Side-chain replacements in a nanobody directed at a GIY-YIG nuclease family protein

Target, a GIY-YIG nuclease family protein from Pseudomonadota: MTSETPGPKRTDGWVYVLSNPAWPGYVKVGSSLDARDRLRSYQTSSPFRDYTLECLVQVPDRRGFERSLHTALEGHRVGHTEWFRVHPQDVRNILNDMNKELP

Starting nanobody binder, numbered sequentially along the chain: QVQLVETGGGLVQAGGSLRLSCAASGSISSVRFMGWFRQAPGKEREFVATISWSGSFTYYADSVKGRFTISRDNGKNMVYLQMHSLKPEDTAIYYCAASRVVFTTSSNGGDYWGQGTQVTVSS

The predicted pose of the binder on its target:
């Protein structure tokens, strides 16, 4: 068996907020190690390539940041999905507030 | 504090090309995103393009995809916007913007802003 030693667990990365004109007043929130690859996969899953990037965050703890944003939006969550019934401008305001608490 | 200075604006014929430059100085180690926004007379400032500090992520407004390329030179703290196939509707003041952690595509999406450079595309 290869003796390859894995490096430290990656905690840094990206948190993204997407919208789509087909569903105004809704946003999708997620995290990824690779924001470019993740955005490409959203566009390839749409017949109109119509996802819009509303916000992008690069942070040392992507899952922690994602959890904080999900918590702030939890009352608006759609079922068991990563979609939230909020306008993009409201999410941008929440992110601006969270940004004030970052180093 | 981060200072941003745009250069490279001017008058160009439709179908032409122009390259904008943005020089960043000050506390630039805190910057994670740089980008370009533009504002035409009587309109809201709109997002054009962004690039992450590492250069690994770029994103463009649909209206400029395929015609504009954002890039950066880490050695000189410069961000560029190469514009091709320019149209009269690209006429605007172009602003360089930088963000510490959070980037948004909204008209106030940057933490730091330059003074702008005029681009005019004649038909």
């Amino acid at each position: 068996m290869t003796s390859e030693t894995p490096g430290p667990k990656r905690t840094d990365g990206w948190v993204y907020v997407l919208s789509n004109p087909a569903w105004p007043g809704y946003v999708k929130v997620g995290s990824s190690l690779d924001a470019r690859d993740r955005l490409r996969s959203y566009q390839t899953s749409s017949p109109f390539r119509d996802y819009t990037l509303e916000c992008l965050v690069q942070v040392p703890d992507r899952r922690g940041f994602e959890r904080s944003l999900h918590t702030a939006l939890e009352g608006h969550r759609v079922g068991h999905t990563e979609w939230f019934r909020v306008h993009p401008q409201d999410v941008r305001n929440i992110l601006n507030d969270m940004n004030k608490e970052l180093p | 504090q981060v200072q941003l200075v745009e250069t490279g604006g001017g008058l160009v014929q439709a179908g032409g090309s122009l390259r904008l430059s943005c020089a960043a100085s000050g506390s630039i180690s805190s910057v994670r995103f740089m980008g370009w926004f533009r504002q035409a007379p009587g309109k809201e400032r709109e997002f054009v393009a962004t690039i992450s500090w590492s250069g690994s992520f770029t994103y463009y407004a649909d209206s400029v995809k395929g015609r504009f390329t954002i890039s950066r030179d880490n050695g000189k703290n410069m961000v560029y916007l190469q514009m091709h196939s320019l149209k009269p509707e690209d006429t605007a003041i172009y602003y360089c913007a930088a963000s510490r952690v959070v980037f948004t595509t909204s008209s106030n999406g940057g933490d730091y802003w330059g003074q702008g450079t005029q681009v005019t595309v004649s038909s």

All structures and outcomes below were computed, and none was confirmed by experiment.

Trial 1. F33A in CDR1, with V101Y and V102I in CDR3, was predicted to make the binder hold the target less tightly than the starting design, which remained the template. Binder Phe33 had packed against target Trp14 and Leu56, whereas alanine made no lasting contact. Binder Val101 had rested on target Asn99 and Leu102, but tyrosine only grazed Asn96. Binder Ile102 kept the contact with target Val57 and lost that with Leu95. The pose shifted, and the reduced nonpolar packing probably contributed to the decline.

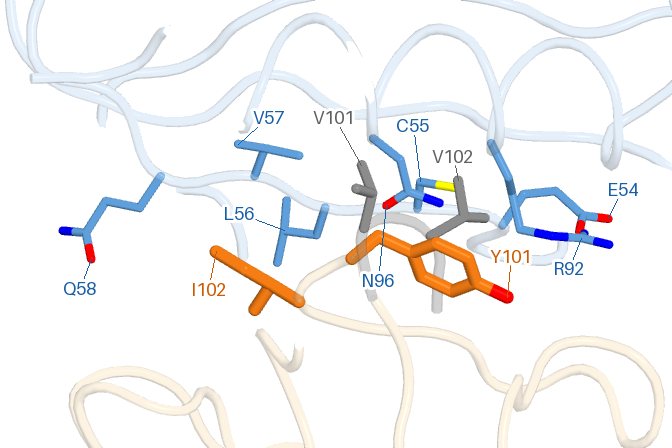
V102I and V101Y near target Leu56, Val57 and Asn96, with the old binder overlaid on the new pose, old side chains gray, new ones orange and target residues blue. Throughout, dashed lines are the polar contacts of just the one model drawn; some don't hold up in repeat predictions, and the text doesn't count them.

Trial 2. V31G in CDR1, with V102L and N108S in CDR3, made for a better predicted binder and gave the new template. Binder Leu102 gave up valine's contacts with target Val57 and Leu95, packing instead on strand residue Leu56 and taking over the backbone hydrogen bond to it from binder Phe103. Binder Phe33 and Val101 picked up target Val57 and Leu95, respectively. Binder Gly31 merely brushed target Gln58, and position 108 made no stable contact before or after. A closer fit along the strand was a plausible cause, although no replacement was tested alone.

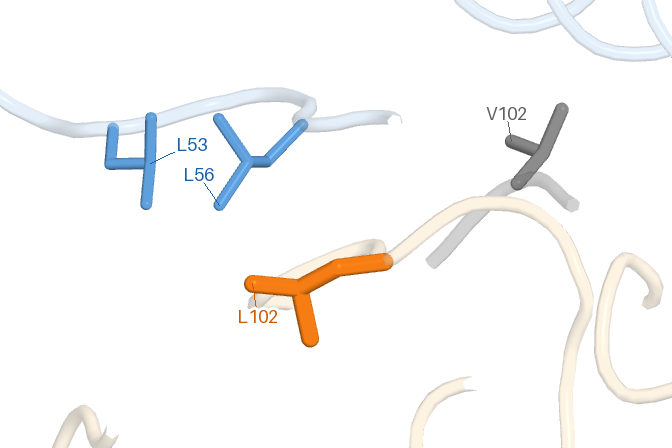
V102L beside target Leu53 and Leu56, with the old binder overlaid on the new pose.

Trial 3. According to the model, S56K and Y59H in CDR2 probably lowered affinity by a large margin, and the template was kept. Binder Ser56 had lightly touched target Trp14 and Gln58, and binder Tyr59 had packed on target Leu53. The variant could not be placed reliably, so its contacts were unknown. A long, charged lysine or a smaller, more polar ring may have suited this largely nonpolar surface poorly.

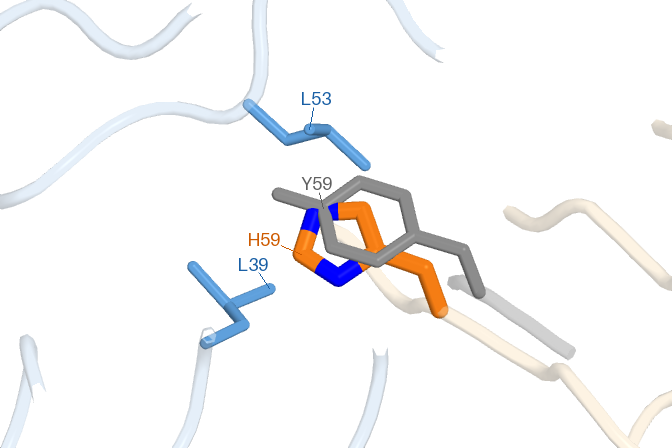
Y59H with target Leu39 and Leu53.

Trial 4. G31V and L102V, which restored the starting residues, were expected to lower affinity and were not retained. Binder Val31 lost glycine's light touch on target Gln58. Binder Val102 packed on target Leu95 rather than Leu56, the backbone bond to Leu56 returned to binder Phe103, and the pose shifted. Because binder Ser108 was still present, the gain in trial 2 appeared to depend on Gly31, Leu102 or both.

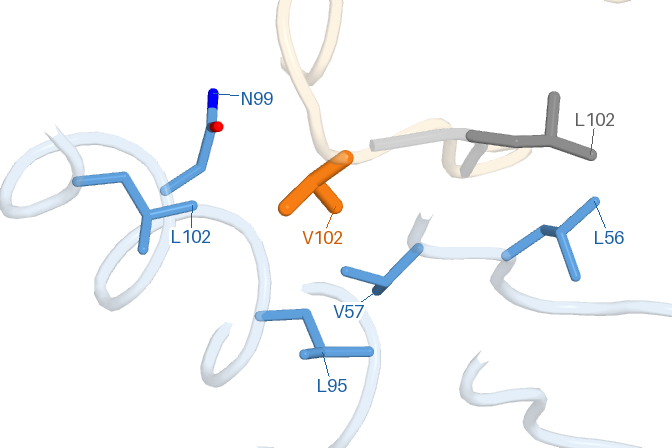
L102V near target Leu56, Val57 and Leu95, with the old binder overlaid on the new pose.

Trial 5. The V101I variant's predicted affinity increased, and it became the template. Valine at this CDR3 position had packed on target helix residues Leu95 and Asn99. Isoleucine kept these contacts and also reached target Val57 on the strand and Leu102 in the terminal loop, while binder Ser106 gained packing on target Arg92. The extra methylene group probably filled the nonpolar space between strand and helix more completely.

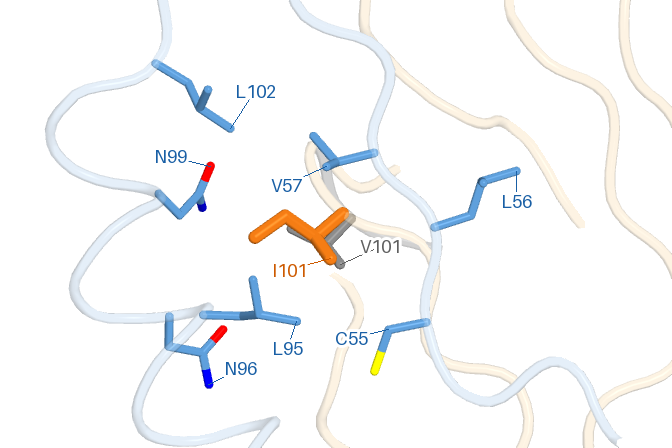
V101I among target Val57, Leu95, Asn99 and Leu102.

Trial 6. F33Y and S108Q were predicted to make the binder hold the target far less tightly, and both were discarded. Binder Tyr33 preserved phenylalanine's packing on target Trp14, Leu56 and Val57 and added hydrogen bonds to the backbone of Leu56 and Gln58. Binder Gln108 bonded to target Arg92, which serine had only skimmed. These added contacts did not explain the decline, although burying polar groups can cost more in lost hydration than their new bonds return.

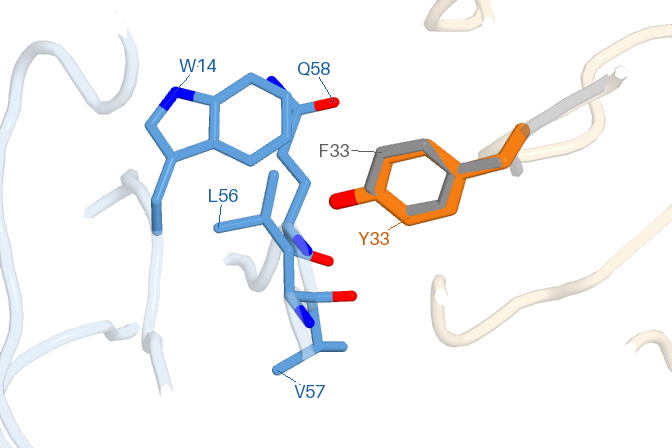
F33Y with target Trp14, Leu56, Val57 and Gln58.

Trial 7. S56G in CDR2 and D111N in CDR3 made for a better modelled binder, and both entered the template. Binder Ser56, whose backbone in the preceding template bonded to target Arg36, gave way to a glycine that just touched target Trp14. Binder Asn111 lost aspartate's marginal contact with target Asn99. Nearby, binder Ser54 gained a hydrogen bond to target Gln58. Glycine may have let CDR2 settle differently, but the removal of a negative charge at position 111 could also have mattered.

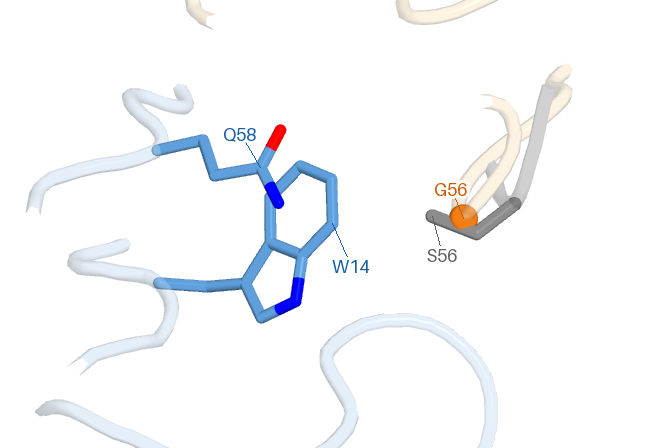
S56G near target Trp14 and Gln58.

Trial 8. In the model, G31L, R100Y and L102Q probably reduced affinity sharply, so the template stood. No dependable binding pose emerged. Binder Arg100 had bonded to the backbone of target Gln58 and Pro103 and packed on Asn99 and Leu102, while binder Leu102 had lain against target Leu56. The variant thus removed a versatile hydrogen-bond donor, made a nonpolar contact residue polar, and added bulk where binder Gly31 had approached target Gln58. Any of these could have been responsible.

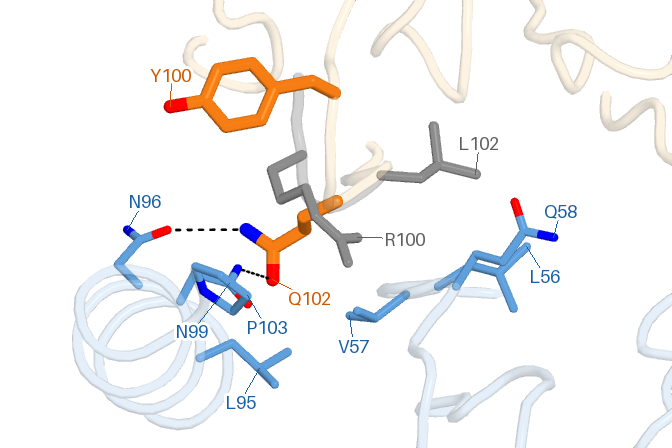
L102Q and R100Y near target Leu56, Gln58, Asn99 and Pro103.

Trial 9. I101F in the binder was expected to lower affinity greatly and was not carried forward. Phenylalanine kept all of isoleucine's partners and also reached target Cys55 and Phe65. However, binder Phe103 lost its packing on target Asn96, and binder Thr104 lost its packing on target Leu53. The rigid ring was probably too large for the site and disturbed the neighboring part of CDR3.

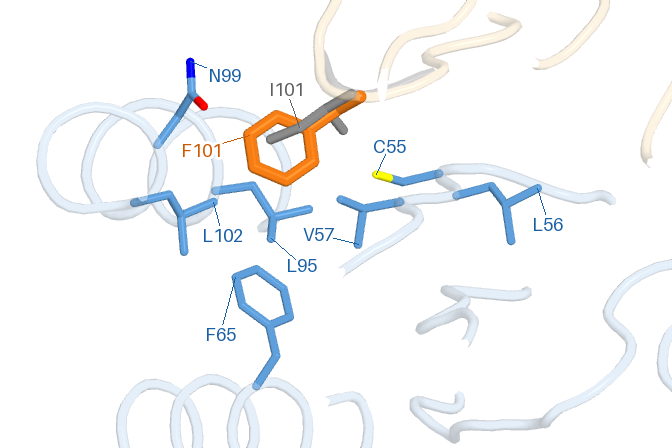
I101F among target Cys55, Val57, Phe65, Leu95, Asn99 and Leu102.

Trial 10. The G31E and R100K variant's predicted affinity decreased, leaving the template unchanged. Binder Glu31 lacked even glycine's faint contact with target Gln58. Binder Lys100 still packed on target Asn99, but lost arginine's packing on Leu102 and its bonds to the backbone of Gln58 and Pro103. Positive charge alone therefore seemed unable to reproduce the guanidinium group's contacts, although the glutamate may have shared in the decline.

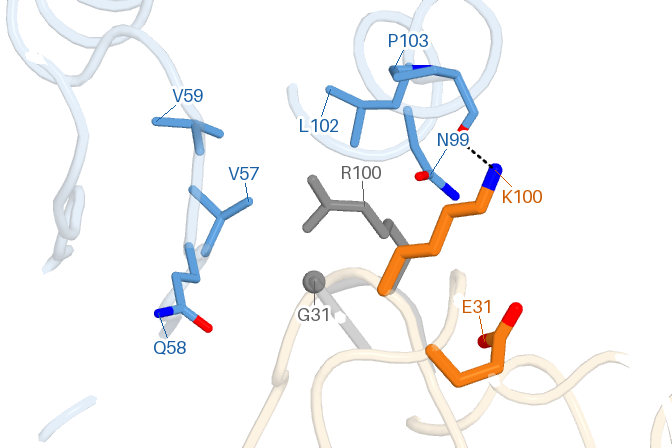
R100K and G31E near target Gln58, Asn99, Leu102 and Pro103.

Trial 11. S30N in CDR1 was predicted to leave the binder holding the target about as tightly as before, and the template kept serine. Both side chains only grazed target Gln58. The position apparently lay at the rim of the interface, where exchanging small polar residues mattered little.

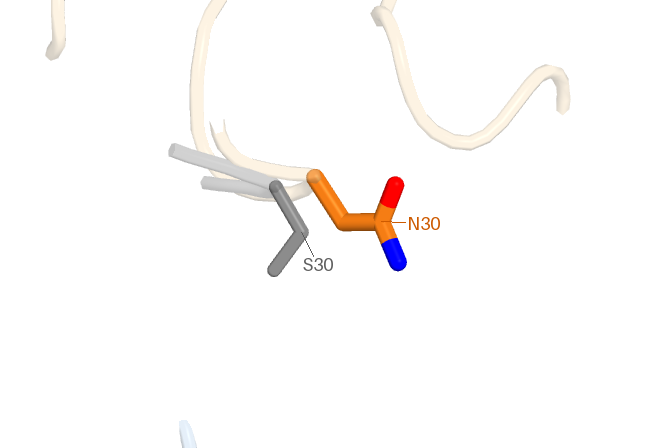
S30N, with no target residue close enough to be drawn.

Trial 12. F33G, F57Y and F103Y made for a far worse predicted binder and were dropped. The model found no reliable arrangement for the complex. In the template, binder Phe33 had covered target Trp14, Leu56 and Val57, and binder Phe57 in CDR2 had contacted Trp14, Ala35, Arg36, Leu53 and Leu56. Binder Phe103 in CDR3 had lain against target Cys55, Arg92, Leu95 and Asn96. Removing one ring and adding hydroxyl groups to the others plausibly disrupted this packing, but their separate effects were unknown.

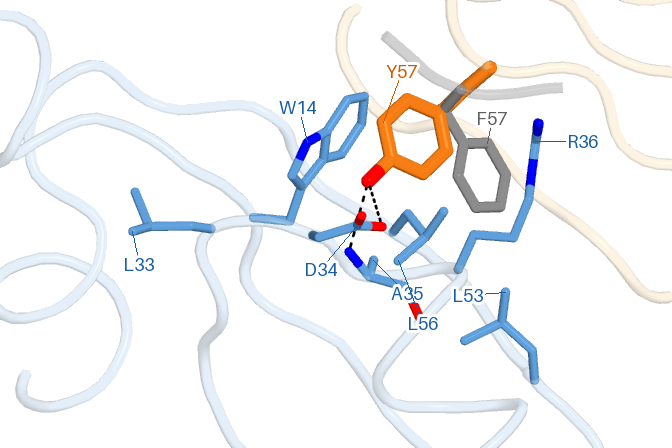
F57Y among target Trp14, Ala35, Arg36, Leu53 and Leu56.

Trial 13. By the model's estimate, S54T, L102F and S108Y probably lowered affinity, and none was retained. Binder Thr54 kept serine's hydrogen bond to target Gln58. Binder Phe102 kept leucine's packing and backbone bond with target Leu56 and also reached Leu53. At binder position 108, a glancing contact moved from target Arg92 to Asn96. The contacts offered no clear reason for the decline.

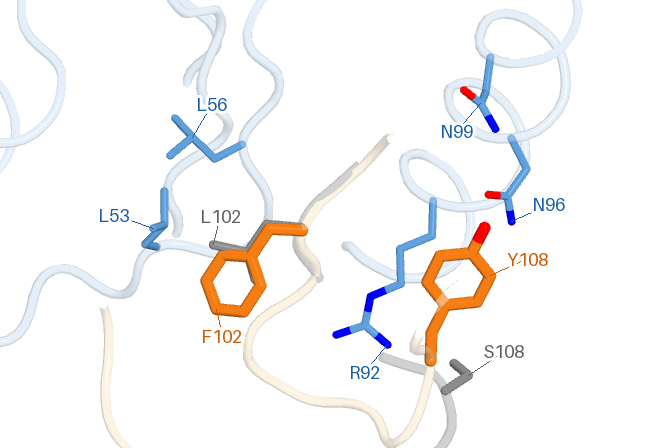
L102F and S108Y near target Leu53, Leu56, Arg92 and Asn96.

Trial 14. F57S and I101Y were expected to lower affinity substantially, and the template was kept. The binder adopted a different pose. Binder Ser57 only brushed target Arg10, Trp14 and Gln58, in place of phenylalanine's broad packing. Binder Tyr101 lay on target Pro60 and Leu102, away from isoleucine's partners Val57, Leu95 and Asn99. Shrinking one nonpolar anchor while enlarging the other probably made the original pose unfavorable.

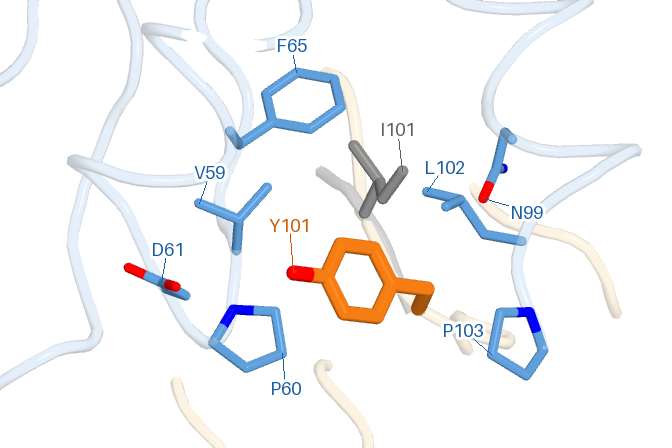
I101Y near target Pro60, Phe65 and Leu102, with the old binder overlaid on the new pose.

Trial 15. The Y59Q variant's predicted affinity fell steeply, so tyrosine stayed. Binder Tyr59 had packed on target Leu39 in a helix and Leu53 in a strand, whereas glutamine scarcely reached Leu53. More distant contacts also disappeared, including the packing of binder Phe33 on target Val57 and the bond from binder Arg100 to target Gln58. A broad ring against these leucines appeared to steady the wider interface.

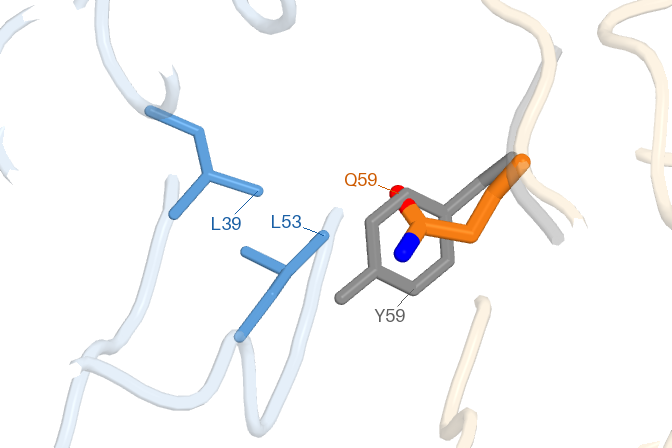
Y59Q with target Leu39 and Leu53.

Trial 16. S30D, F57Q and S108R were predicted to make the binder hold the target much less tightly and were set aside. Binder Gln57 kept phenylalanine's contacts with target Trp14 and Arg36 but lost Ala35, Leu53 and Leu56. Binder Tyr59 gained packing on target Arg36 and Leu56, while binder Ser54 lost its bond to target Gln58. Binder positions 30 and 108 remained peripheral, so the missing ring was the likeliest cause, though it was not isolated.

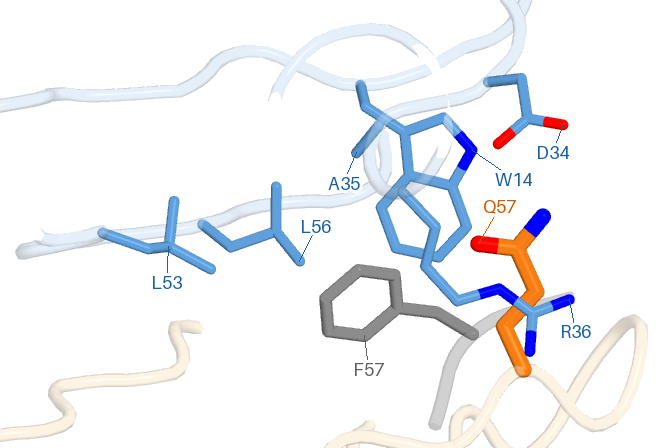
F57Q among target Trp14, Ala35, Arg36, Leu53 and Leu56.

Trial 17. R100L made for a far worse predicted binder and was not adopted. Leucine only skimmed target Val57 and Asn99, losing arginine's close packing and its bonds to the backbone of Gln58 and Pro103. Binder Thr105 also lost its hydrogen bond to target Arg92. Consistent with the lysine and tyrosine variants, this site appeared to need both arginine's reach and its array of hydrogen-bond donors.

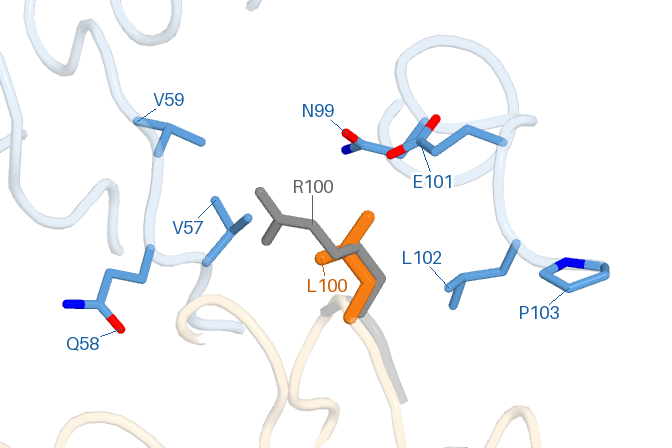
R100L near target Val57, Gln58, Asn99 and Pro103.

The best design overall was the template from trial 7, carrying V31G, S56G, V101I, V102L, N108S and D111N. It had a confidently modelled interface and was predicted to bind far better than the starting design.

Final binder: QVQLVETGGGLVQAGGSLRLSCAASGSISSGRFMGWFRQAPGKEREFVATISWSGGFTYYADSVKGRFTISRDNGKNMVYLQMHSLKPEDTAIYYCAASRILFTTSSSGGNYWGQGTQVTVSS

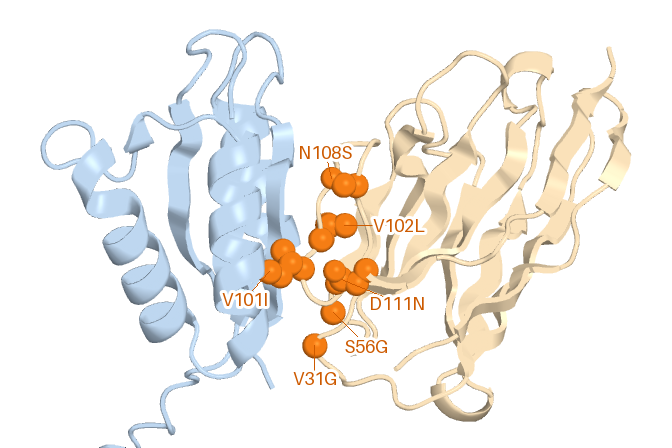
The whole final complex, with the target pale blue, the binder pale orange and the side chains that differ from the start shown as orange spheres.

The predictions favored a binder that covered the nonpolar surface around target Trp14, Leu39, Leu53 and Leu56 with the rings of Phe33, Phe57 and Tyr59. In CDR3, they favored Arg100 for bonding to the backbone of target Gln58 and Pro103, and a medium-sized aliphatic residue, Ile101, between target Val57 and Leu95. Binder Leu102 and Thr104 paired with the backbone of the target strand at Leu56 and Glu54, while binder Phe103 packed on the helix bearing target Arg92 and Leu95. Small polar residues, binder Ser54 and Thr105, supplied hydrogen bonds to target Gln58 and Arg92. Glycine at binder positions 31 and 56 accompanied gains, though only in combination with other replacements.

The predictions argued against an aromatic ring at binder position 101, glutamine at 59 and every substitute tried for Arg100. Variants that made the binder's interface phenylalanines smaller or more polar also fared poorly, although each carried other changes. Added contacts or hydrogen bonds did not by themselves ensure better predicted binding.